# Designing a nanobody against a charged face of a cupin domain

Charged side chains are comfortable in water, and a binder that buries them must supply new partners. That was the problem posed by this target, a cupin type-2 domain-containing protein, whose site mixed acidic residues with a few basic and hydrophobic ones.

Target sequence: MVKNLFSAIPAKLEQEAFNSLLEHNAVKIERIVSEGHTSPESGWYDQDLHEWVLIIQGEGHLEFEDGRIEKMKAGDHLNIPARVKHKVCWTDPNQKTIWLAVFYQD

Starting nanobody: QVQLQESGGGLVQAGGSLRLSCAASGTIPNIYGAGWYRQAPGKEREFVATIKRGGSTDYADSVKGRFTISRDNAKNTVYLQMNSLKPEDTAVYYCAVSDTPRYAGRDDLQYWGQGTQVTVSS

Backbone model:
């Protein structure tokens, strides 16, 4: 059945919403919805899968452990290699930001 | 519901070995992170080892070189090989797993087992 990335989004978000869209041995595809939310302050994501991420709608900023900040808006995409530490340091509080993430391995 | 079942605990003399197993069942399609924790009576639960889907491992200093964590993704099973056991390793051992690749620390594991007793006699 055809599904839509813009549907089933709660009007109010207490924190980022994560939804699995596809999961297979070599790949996971996930929708992330943010509205002013950032990653937990307790640490950096340190994933041993590669992550390709695209913004469908809105704006968000990724911070890397070396201090680099990548500012992304609708249409922008970025590949984050495995074990590259990162977190979301800002998302636009005035709109829903919709991210599409693809986790994959070599 | 995800359920975790530990096995392989028991009584062993100091210097001996045990292999713990943790089998995951239920609706979880993949284990992305897994770990072992232990709790001795009257003490707080402490970290022992973790393994990520890609094979990356981390160990508590007290077990490095003696314990090896491993996993079999086809069976959704996690193992802890414990060698050169000491009386201070006596504890209930718990396995824990994560169903997401995006976890940030040792304590980000969402599903926990009931525990298996390991007793090391001097």
């Amino acid at each position: 059945m055809v599904k839509n990335l813009f549907s089933a989004i709660p009007a109010k978000l207490e924190q980022e919403a994560f939804n699995s869209l596809l999961e297979h041995n070599a790949v996971k595809i996930e929708r992330i919805v943010s509205e002013g939310h950032t990653s937990p302050e307790s640490g950096w994501y340190d994933q041993d899968l590669h992550e390709w991420v695209l913004i469908i709608q809105g704006e968000g900023h990724l911070e890397f452990e070396d201090g680099r900040i990548e500012k992304m808006k609708a249409g922008d995409h970025l590949n984050i290699p495995a074990r590259v530490k990162h977190k979301v340091c800002w998302t636009d509080p005035n709109q829903k930001t919709i991210w599409l993430a693809v986790f994959y391995q070599d | 519901q995800v359920q975790l079942q530990e096995s392989g605990g028991g009584l062993v003399q100091a210097g001996g070995s045990l292999r713990l197993s943790c089998a995951a069942s239920g609706t979880i399609p993949n284990i992305y992170g897994a770990g072992w924790y232990r709790q001795a009576p009257g003490k707080e639960r402490e970290f022992v080892a973790t393994i990520k889907r890609g094979g990356s491992t981390d160990y508590a200093d007290s077990v490095k070189g003696r314990f090896t964590i491993s996993r079999d993704n086809a069976k959704n099973t996690v193992y802890l090989q414990m060698n050169s056991l000491k009386p201070e390793d006596t504890a209930v051992y718990y396995c824990a797993v994560s169903d997401t690749p995006r976890y940030a620390g040792r304590d980000d594991l969402q599903y926990w087992g009931q525990g298996t007793q390991v007793t090391v006699s001097s």

Numbering runs sequentially along each chain, without an antibody scheme. All structures and binding outcomes here were computed, and none was tested by experiment.

The nanobody began with its three binding loops on the site. CDR1 lay against the target's Glu23, and CDR2 faced the target loop carrying Asp46 and Asp48. CDR3 reached strands bearing the target's Phe18, Glu30, Glu51 and Phe103. Each round mutated the best design so far, called the incumbent, and was judged against it.

## Round 1: Tyr32 to Gly, Arg102 to Ile

The Gly32/Ile102 form of the binder was predicted to grip the target less tightly and was dropped. It had no reliable bound structure. In CDR1, Tyr32 had hydrogen-bonded to the target's Glu23 and rested against Lys28 and Leu49. In CDR3, Arg102 had formed salt bridges with the target's Glu30 and Glu51 while lying against Phe18, Tyr45 and Phe103. Glycine has no side chain and isoleucine no charge, so either loss could have been responsible.

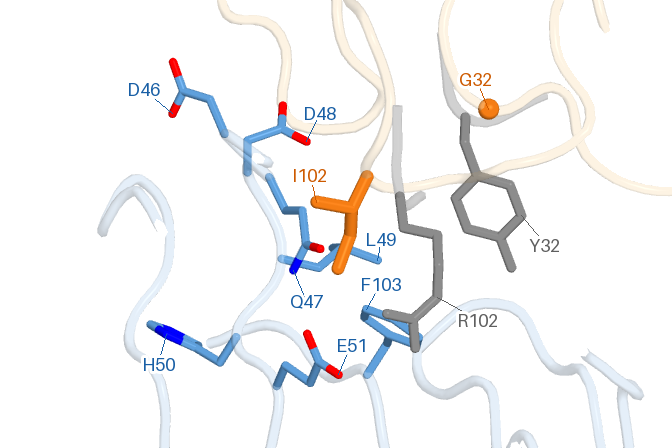
Arg102 to Ile and Tyr32 to Gly, overlaid on the earlier pose near target Leu49, Glu51 and Phe103, with old side chains gray, new ones orange and target residues blue. These views use one predicted model apiece and draw its polar contacts as dashes; some don't hold up in repeat predictions, and the text doesn't count them.

## Round 2: Pro29 to Arg, Tyr103 to His

The binder with Arg29 and His103 was predicted to outbind the incumbent and replaced it. Pro29 in CDR1 had only leaned on the target's Glu23, whereas arginine also hydrogen-bonded to that residue's backbone. Tyr103 in CDR3 had grazed the target, and histidine made no lasting contact. The new bond was a plausible source of the gain, though neither mutation was tested alone.

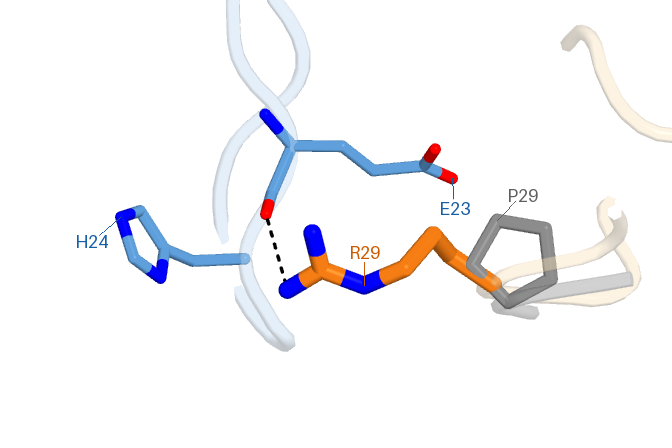
Pro29 to Arg beside target Glu23 and His24.

## Round 3: Asn30 to Glu, Tyr32 to Leu, Asp99 to Glu, Arg102 to Tyr

Predicted affinity after these mutations fell sharply, and the incumbent stayed. No dependable pose emerged. The binder's Asn30 and Tyr32 had both hydrogen-bonded to the target's Glu23; glutamate would tend to repel it, and leucine cannot bond to it. Tyrosine at 102 could not replace arginine's salt bridges. With Asp99 in CDR3 also lengthened, the blame could not be divided.

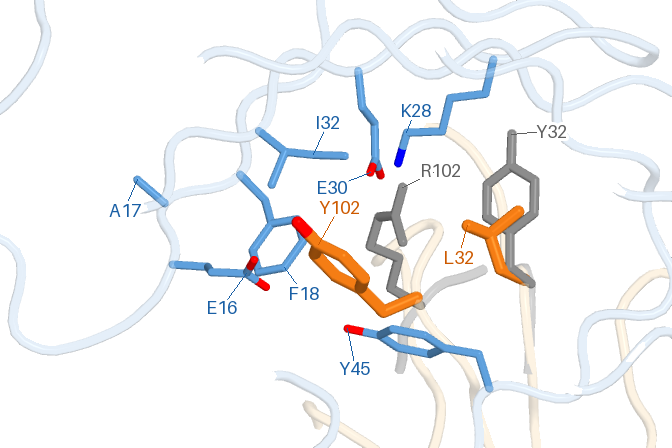
Arg102 to Tyr and Tyr32 to Leu, overlaid on the earlier pose near target Phe18, Lys28, Glu30 and Tyr45.

## Round 4: Gly54 to Ser, Ser56 to Arg

In predicted binding, the Ser54/Arg56 variant was essentially unchanged, so it was not adopted. Both CDR2 positions had hydrogen-bonded to the target's Asp48. Ser54 now did so through its side chain, and Arg56 formed a salt bridge there. However, Arg56 also pressed against the target's Arg83, and repulsion may have offset the attraction.

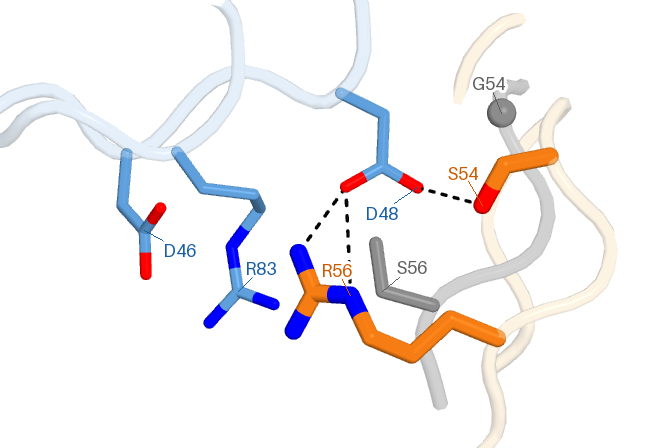
Ser56 to Arg and Gly54 to Ser beside target Asp46, Asp48 and Arg83.

## Round 5: Lys52 to Arg, Ser56 to Arg

The Arg52/Arg56 form was expected to grip about as tightly as the incumbent, which remained. At CDR2 position 52, arginine kept lysine's hydrogen bond to the backbone of the target's Asp46 but moved the salt bridge from Asp46 to Asp48. Arg56 lay against the target's Arg83 with no acidic partner. The extra positive charge seemed merely to rearrange the pairings.

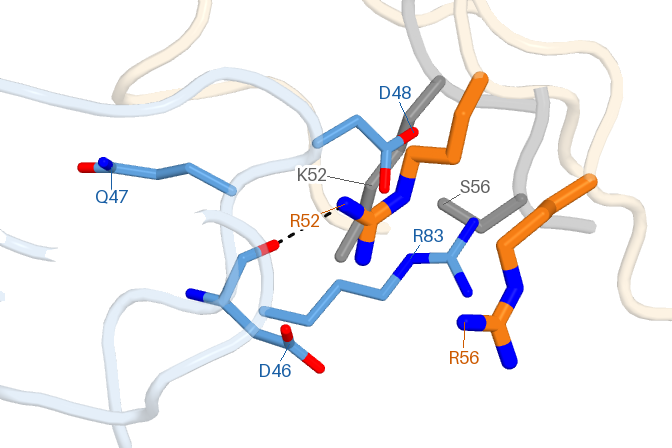
Lys52 to Arg and Ser56 to Arg beside target Asp46, Asp48 and Arg83.

## Round 6: Arg53 to His, Thr100 to Ser

The binder with His53 and Ser100 roughly matched the incumbent in the prediction and was not kept. In CDR2, position 53 traded a hydrogen bond to the backbone of the target's Asn25 for packing against Leu49. In CDR3, serine lost threonine's hydrogen bond to the target's Glu30, while neighbouring Pro101 gained contact with the target's Lys28. Neither lost bond appeared essential.

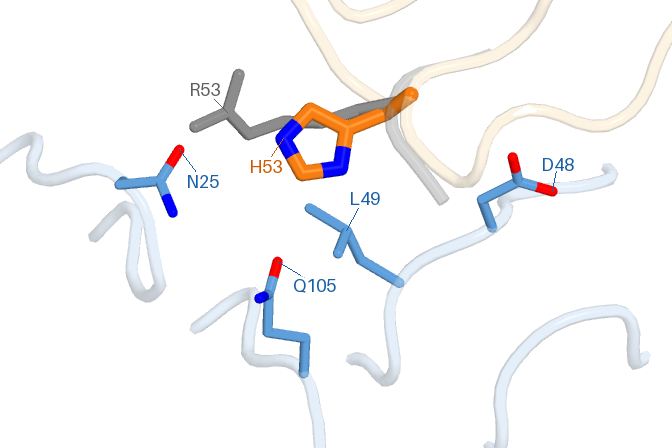
Arg53 to His near target Asn25 and Leu49.

## Round 7: Asn30 to Gly, Ser56 to Asp

Modelled affinity after these mutations was reduced, and both were discarded. The binder's Asn30 had hydrogen-bonded to the target's Glu23 and the His24 backbone; glycine reached only Glu23, through its own backbone. Asp56 gained a salt bridge with the target's Arg83 but gave up serine's bonds to Asp48. An acid may have sat poorly beside this acidic loop, even with a partner.

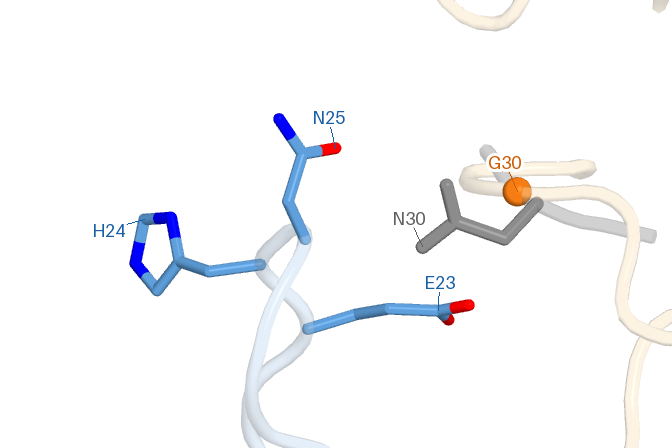
Asn30 to Gly beside target Glu23, His24 and Asn25.

## Round 8: Tyr32 to Asp, Arg53 to Phe, Asp99 to Glu, Arg102 to Gly

In predicted binding, this variant was severely impaired, and the incumbent held. The model could not place it with confidence. Asp32 brought negative charge to a position facing the target's Glu23, while Gly102 removed the side chain that had paired with the target's Glu30 and Glu51. Both were likely liabilities, though the mutations at 53 and 99 could have contributed.

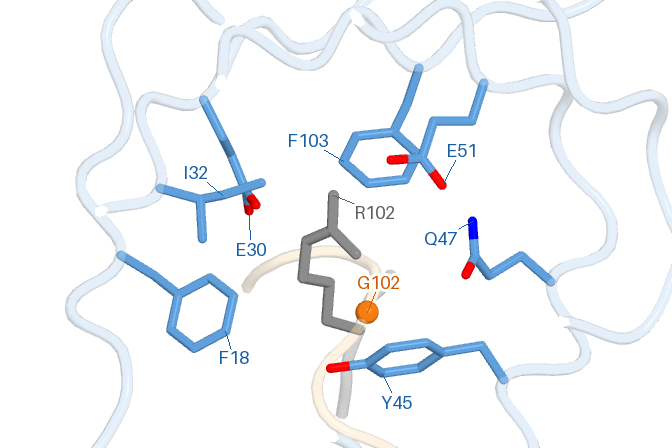
Arg102 to Gly, overlaid on the earlier pose near target Phe18, Glu30, Tyr45 and Glu51.

## Round 9: Arg29 to Lys, Asn30 to Gly, Arg53 to Lys, Gly54 to Ile

This form was predicted to grip far less tightly and was rejected. It lacked a credible pose. The binder's Arg29 and Arg53 had hydrogen-bonded to the target's backbone, which the shorter lysines might not reach. Gly30 had been compatible with a pose in round 7. Position 54 lay close to the target's Asp48, where serine had fitted but a branched, nonpolar isoleucine may have been too bulky.

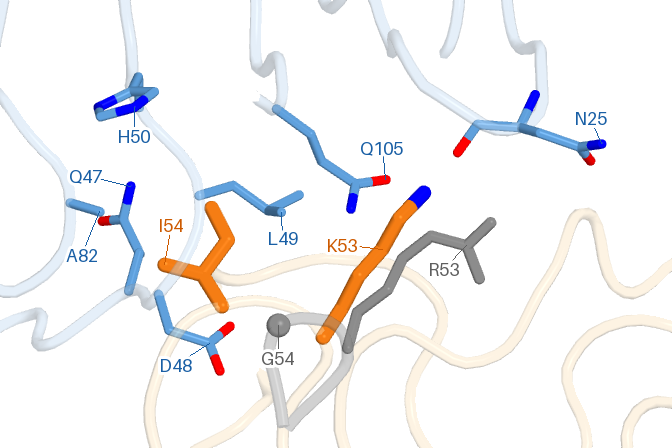
Gly54 to Ile and Arg53 to Lys, overlaid on the earlier pose near target Asn25, Asp48 and Leu49.

## Round 10: Asp99 to Phe, Thr100 to Ser

The binder with Phe99 and Ser100 was predicted to underperform the incumbent by a wide margin and was set aside. Its placement was uncertain. Ser100 had been tolerated in round 6, so suspicion fell on phenylalanine. Asp99 had bonded to the target's Lys28 through its backbone, so its contacts did not explain the loss; a large ring might have distorted CDR3.

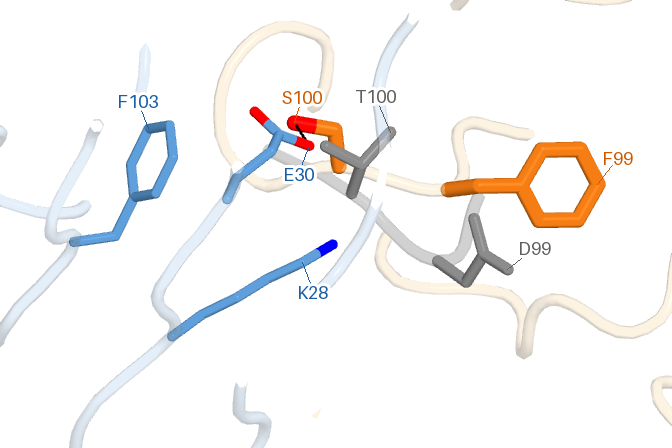
Asp99 to Phe and Thr100 to Ser near target Lys28, Glu30 and Phe103.

## Round 11: Arg53 to Tyr, Asp99 to Glu

Computed affinity after these mutations was lower, leaving the incumbent in place. The binder's Tyr53 still bonded to the target's Asn25 backbone and added contacts with Asp48, Leu49 and Gln105. Glu99 preserved the backbone bond to the target's Lys28. Elsewhere, the binder's Asn30, Ser56 and Arg102 each lost a contact, suggesting that local gains came at the expense of overall fit.

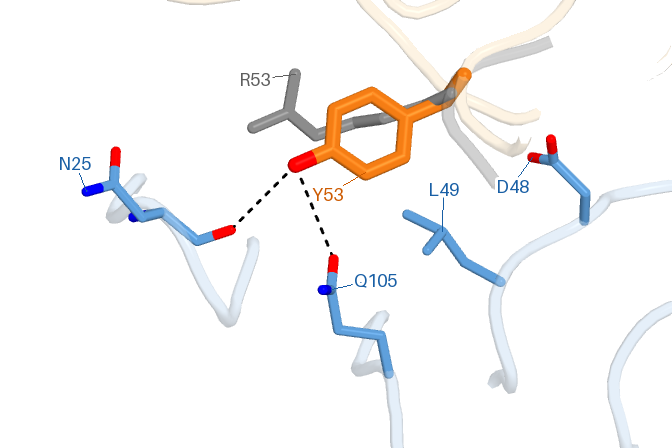
Arg53 to Tyr near target Asn25, Asp48, Leu49 and Gln105.

## Round 12: Lys52 to Arg, Gly54 to Ser, Thr100 to Asn, Asp108 to Leu

In predicted binding, this variant was improved, and it became the incumbent. The binder's Arg52 kept the salt bridge to the target's Asp46, Ser54 added a side-chain hydrogen bond to Asp48, and Asn100 maintained the bond to Glu30.

In CDR3, Asp108 had made no persistent contact. Leucine settled against the target's Pro40, Gly43 and Tyr45, and the binder's His103 now packed against the target's Phe18 and Tyr45. Since Arg52 and Ser54 had each appeared in neutral variants, this new packing was an attractive but unproven explanation.

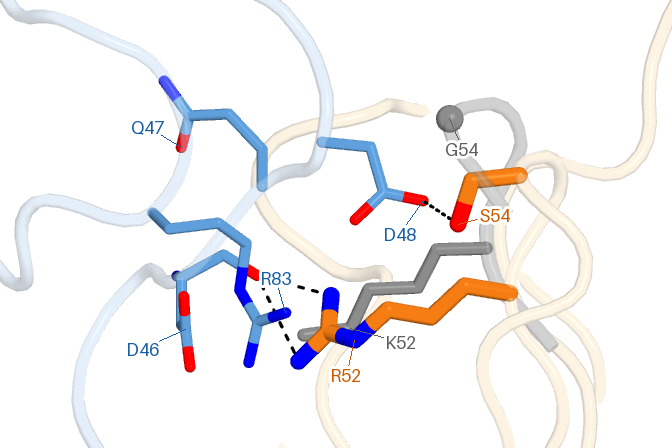
Lys52 to Arg and Gly54 to Ser beside target Asp46, Asp48 and Arg83.

## Round 13: Asn30 to Ile, Ser56 to Arg

The Ile30/Arg56 form was predicted to grip more tightly and took over as incumbent. Ile30 exchanged a hydrogen bond to the target's Glu23 for packing against it. Ser56 had by now only brushed the target's Arg83. Arginine lay against that like charge but formed salt bridges with both Asp46 and Asp48, while the binder's Arg52 gave up its own. Arg56 had brought no evident gain in rounds 4 and 5, so its altered surroundings, Ile30, or both may have made the difference.

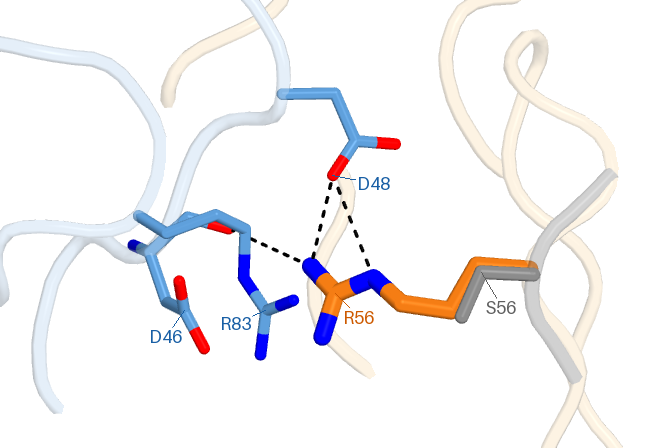
Ser56 to Arg beside target Asp46, Asp48 and Arg83.

## Round 14: Arg29 to Tyr, Tyr32 to Phe, Asp99 to Tyr, Pro101 to Gln

This binder was expected to fall far short of the incumbent and was dropped. No trustworthy complex was obtained. Phe32 lacked the hydroxyl that had bonded to the target's Glu23, and Gln101 put a flexible, polar residue where proline had nestled against the target's Lys28, Leu49 and Phe103. Position 99 again carried a ring, and Arg29 was gone too, leaving several possible causes.

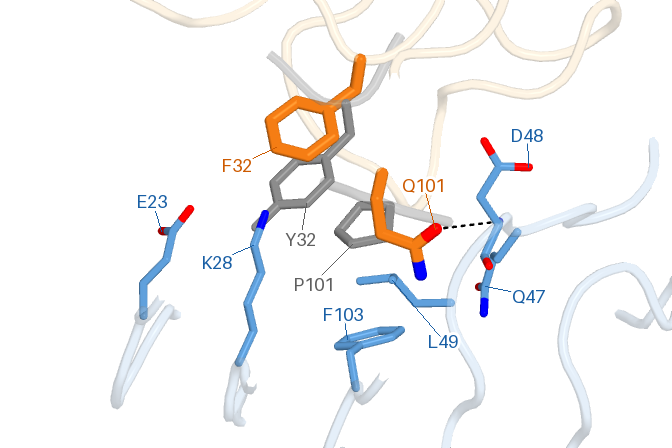
Pro101 to Gln and Tyr32 to Phe near target Glu23, Lys28, Leu49 and Phe103.

## Round 15: Arg29 to Leu, Arg52 to Ser, Arg56 to Lys, Asp107 to Ser

Predicted affinity after these mutations was greatly reduced, and none was retained. Leu29 lost the hydrogen bond to the target's Glu23 backbone, and Ser52 bonded to Asp48 instead of the Asp46 backbone. Lys56 remained near the target's Arg83 but lost both salt bridges, apparently keeping the repulsion without the reward. Asp107 in CDR3 had had little contact to lose.

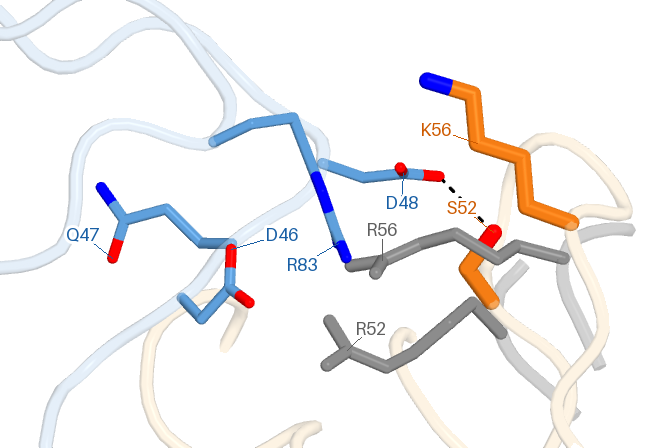
Arg56 to Lys and Arg52 to Ser beside target Asp46, Asp48 and Arg83.

## Round 16: Arg53 to Leu, Leu108 to Ala

In modelled binding, the Leu53/Ala108 variant was badly impaired, so the incumbent stayed. Leu53 could not reproduce arginine's hydrogen bond to the target's Asn25. Ala108 no longer reached the target's Pro40 and Tyr45, and the binder's His103 lost its packing as well. Because the Asn25 bond had seemed dispensable in round 6, the CDR3 losses were the likelier cause.

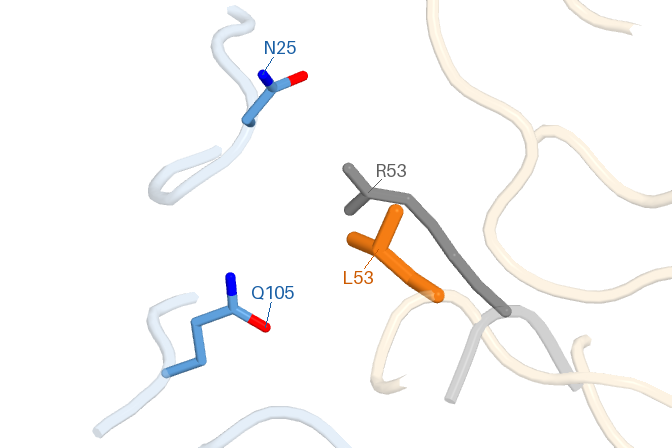
Arg53 to Leu near target Asn25 and Gln105.

## Round 17: Arg56 to His, Leu108 to Ile

The His56/Ile108 form was predicted to grip less tightly and was not adopted. Ile108 still packed against the target's Pro40 and Tyr45, although the binder's His103 slipped off Tyr45. Histidine at 56, shorter and mostly uncharged, lost the salt bridges to the target's Asp46 and Asp48. That probably accounted for the decline, even though the binder's Arg52 resumed pairing with Asp46.

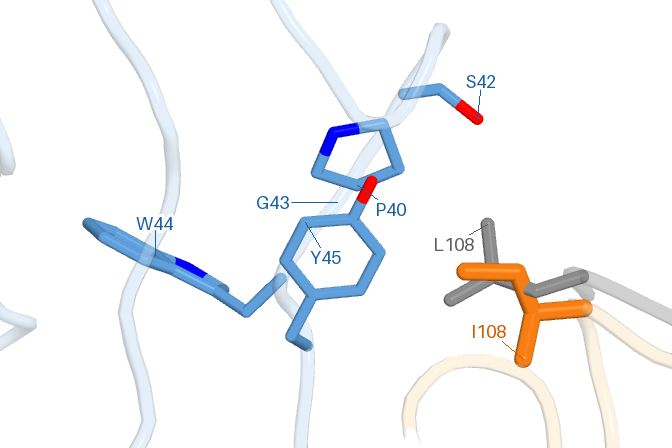
Leu108 to Ile beside target Pro40 and Tyr45.

## Round 18: Asn100 to Thr, Asp107 to Asn

The binder with Thr100 and Asn107 came out about level with the incumbent in predicted binding and did not displace it. Threonine bonded to the target's Glu30 as asparagine had, and position 107 still only skimmed the target's Ser42. The binder's His103 again left the target's Tyr45, suggesting that this contact mattered little by itself.

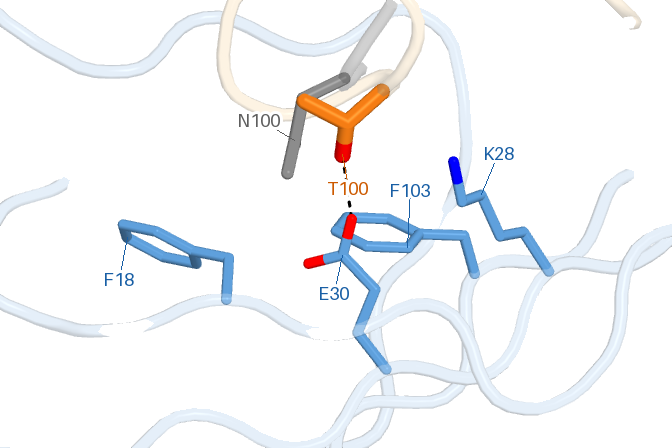
Asn100 to Thr near target Lys28 and Glu30.

## Round 19: Asp99 to Val, Arg102 to Ile, Asp107 to Ser, Leu108 to Phe

Expected affinity after these CDR3 mutations dropped steeply, and the incumbent remained. The bound arrangement could not be modelled reliably. As in round 1, Ile102 offered no charge to the target's Glu30 and Glu51. Valine at 99 or the larger ring at 108 may also have disturbed the loop.

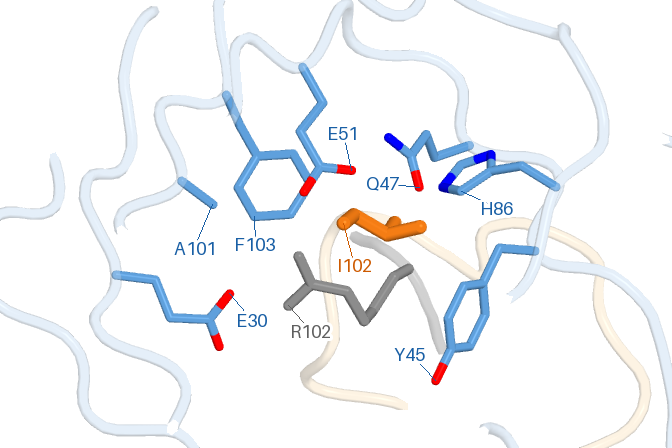
Arg102 to Ile, overlaid on the earlier pose near target Glu30, Tyr45, Glu51 and Phe103.

## The resulting design

The best design arose in round 13 and also carried the mutations from rounds 2 and 12. It had a confidently modelled interface and was predicted to bind far better than the starting nanobody.

Final nanobody: QVQLQESGGGLVQAGGSLRLSCAASGTIRIIYGAGWYRQAPGKEREFVATIRRSGRTDYADSVKGRFTISRDNAKNTVYLQMNSLKPEDTAVYYCAVSDNPRHAGRDLLQYWGQGTQVTVSS

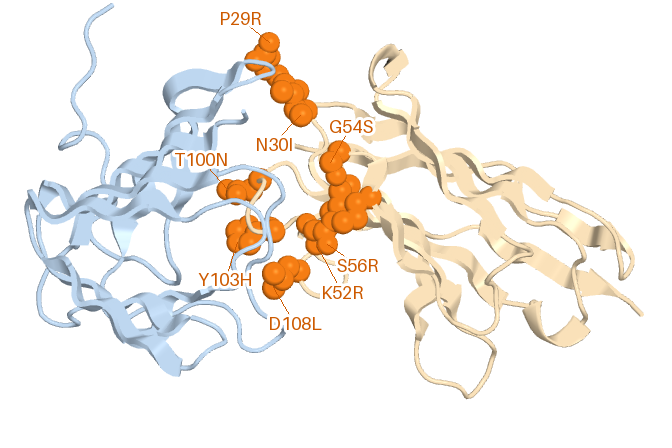
The final complex, with the target pale blue, the binder pale orange and side chains that differ from the start as orange spheres.

## What this target wants from a binder

The predictions favored a core of binder Tyr32, Pro101 and Arg102. Tyrosine offered a hydroxyl to the target's Glu23, and proline fitted against Leu49 and Phe103. Arginine paired with the target's Glu30 and Glu51 while packing among aromatic rings. Every variant altering this core lost its reliable pose, although each carried several mutations.

Around the core, the favored binder had arginines at 52 and 56 and a small residue at 54, facing the target's Asp46 and Asp48. Arg29 and Arg53 reached backbone atoms of the target, and Ile30 packed against its Glu23. Leucine at 108 covered the target's Pro40 and Tyr45, with the binder's His103 also resting on Tyr45. Positions 100 and 107 tolerated small polar alternatives.

The predictions argued against acids at binder positions 30, 32 and 56, bulk at 54, replacing Asp99, and shrinking Leu108, always as part of combined mutations. Overall, they favored positive charges placed where they could actually reach the target's acids, supported by nonpolar packing from CDR3.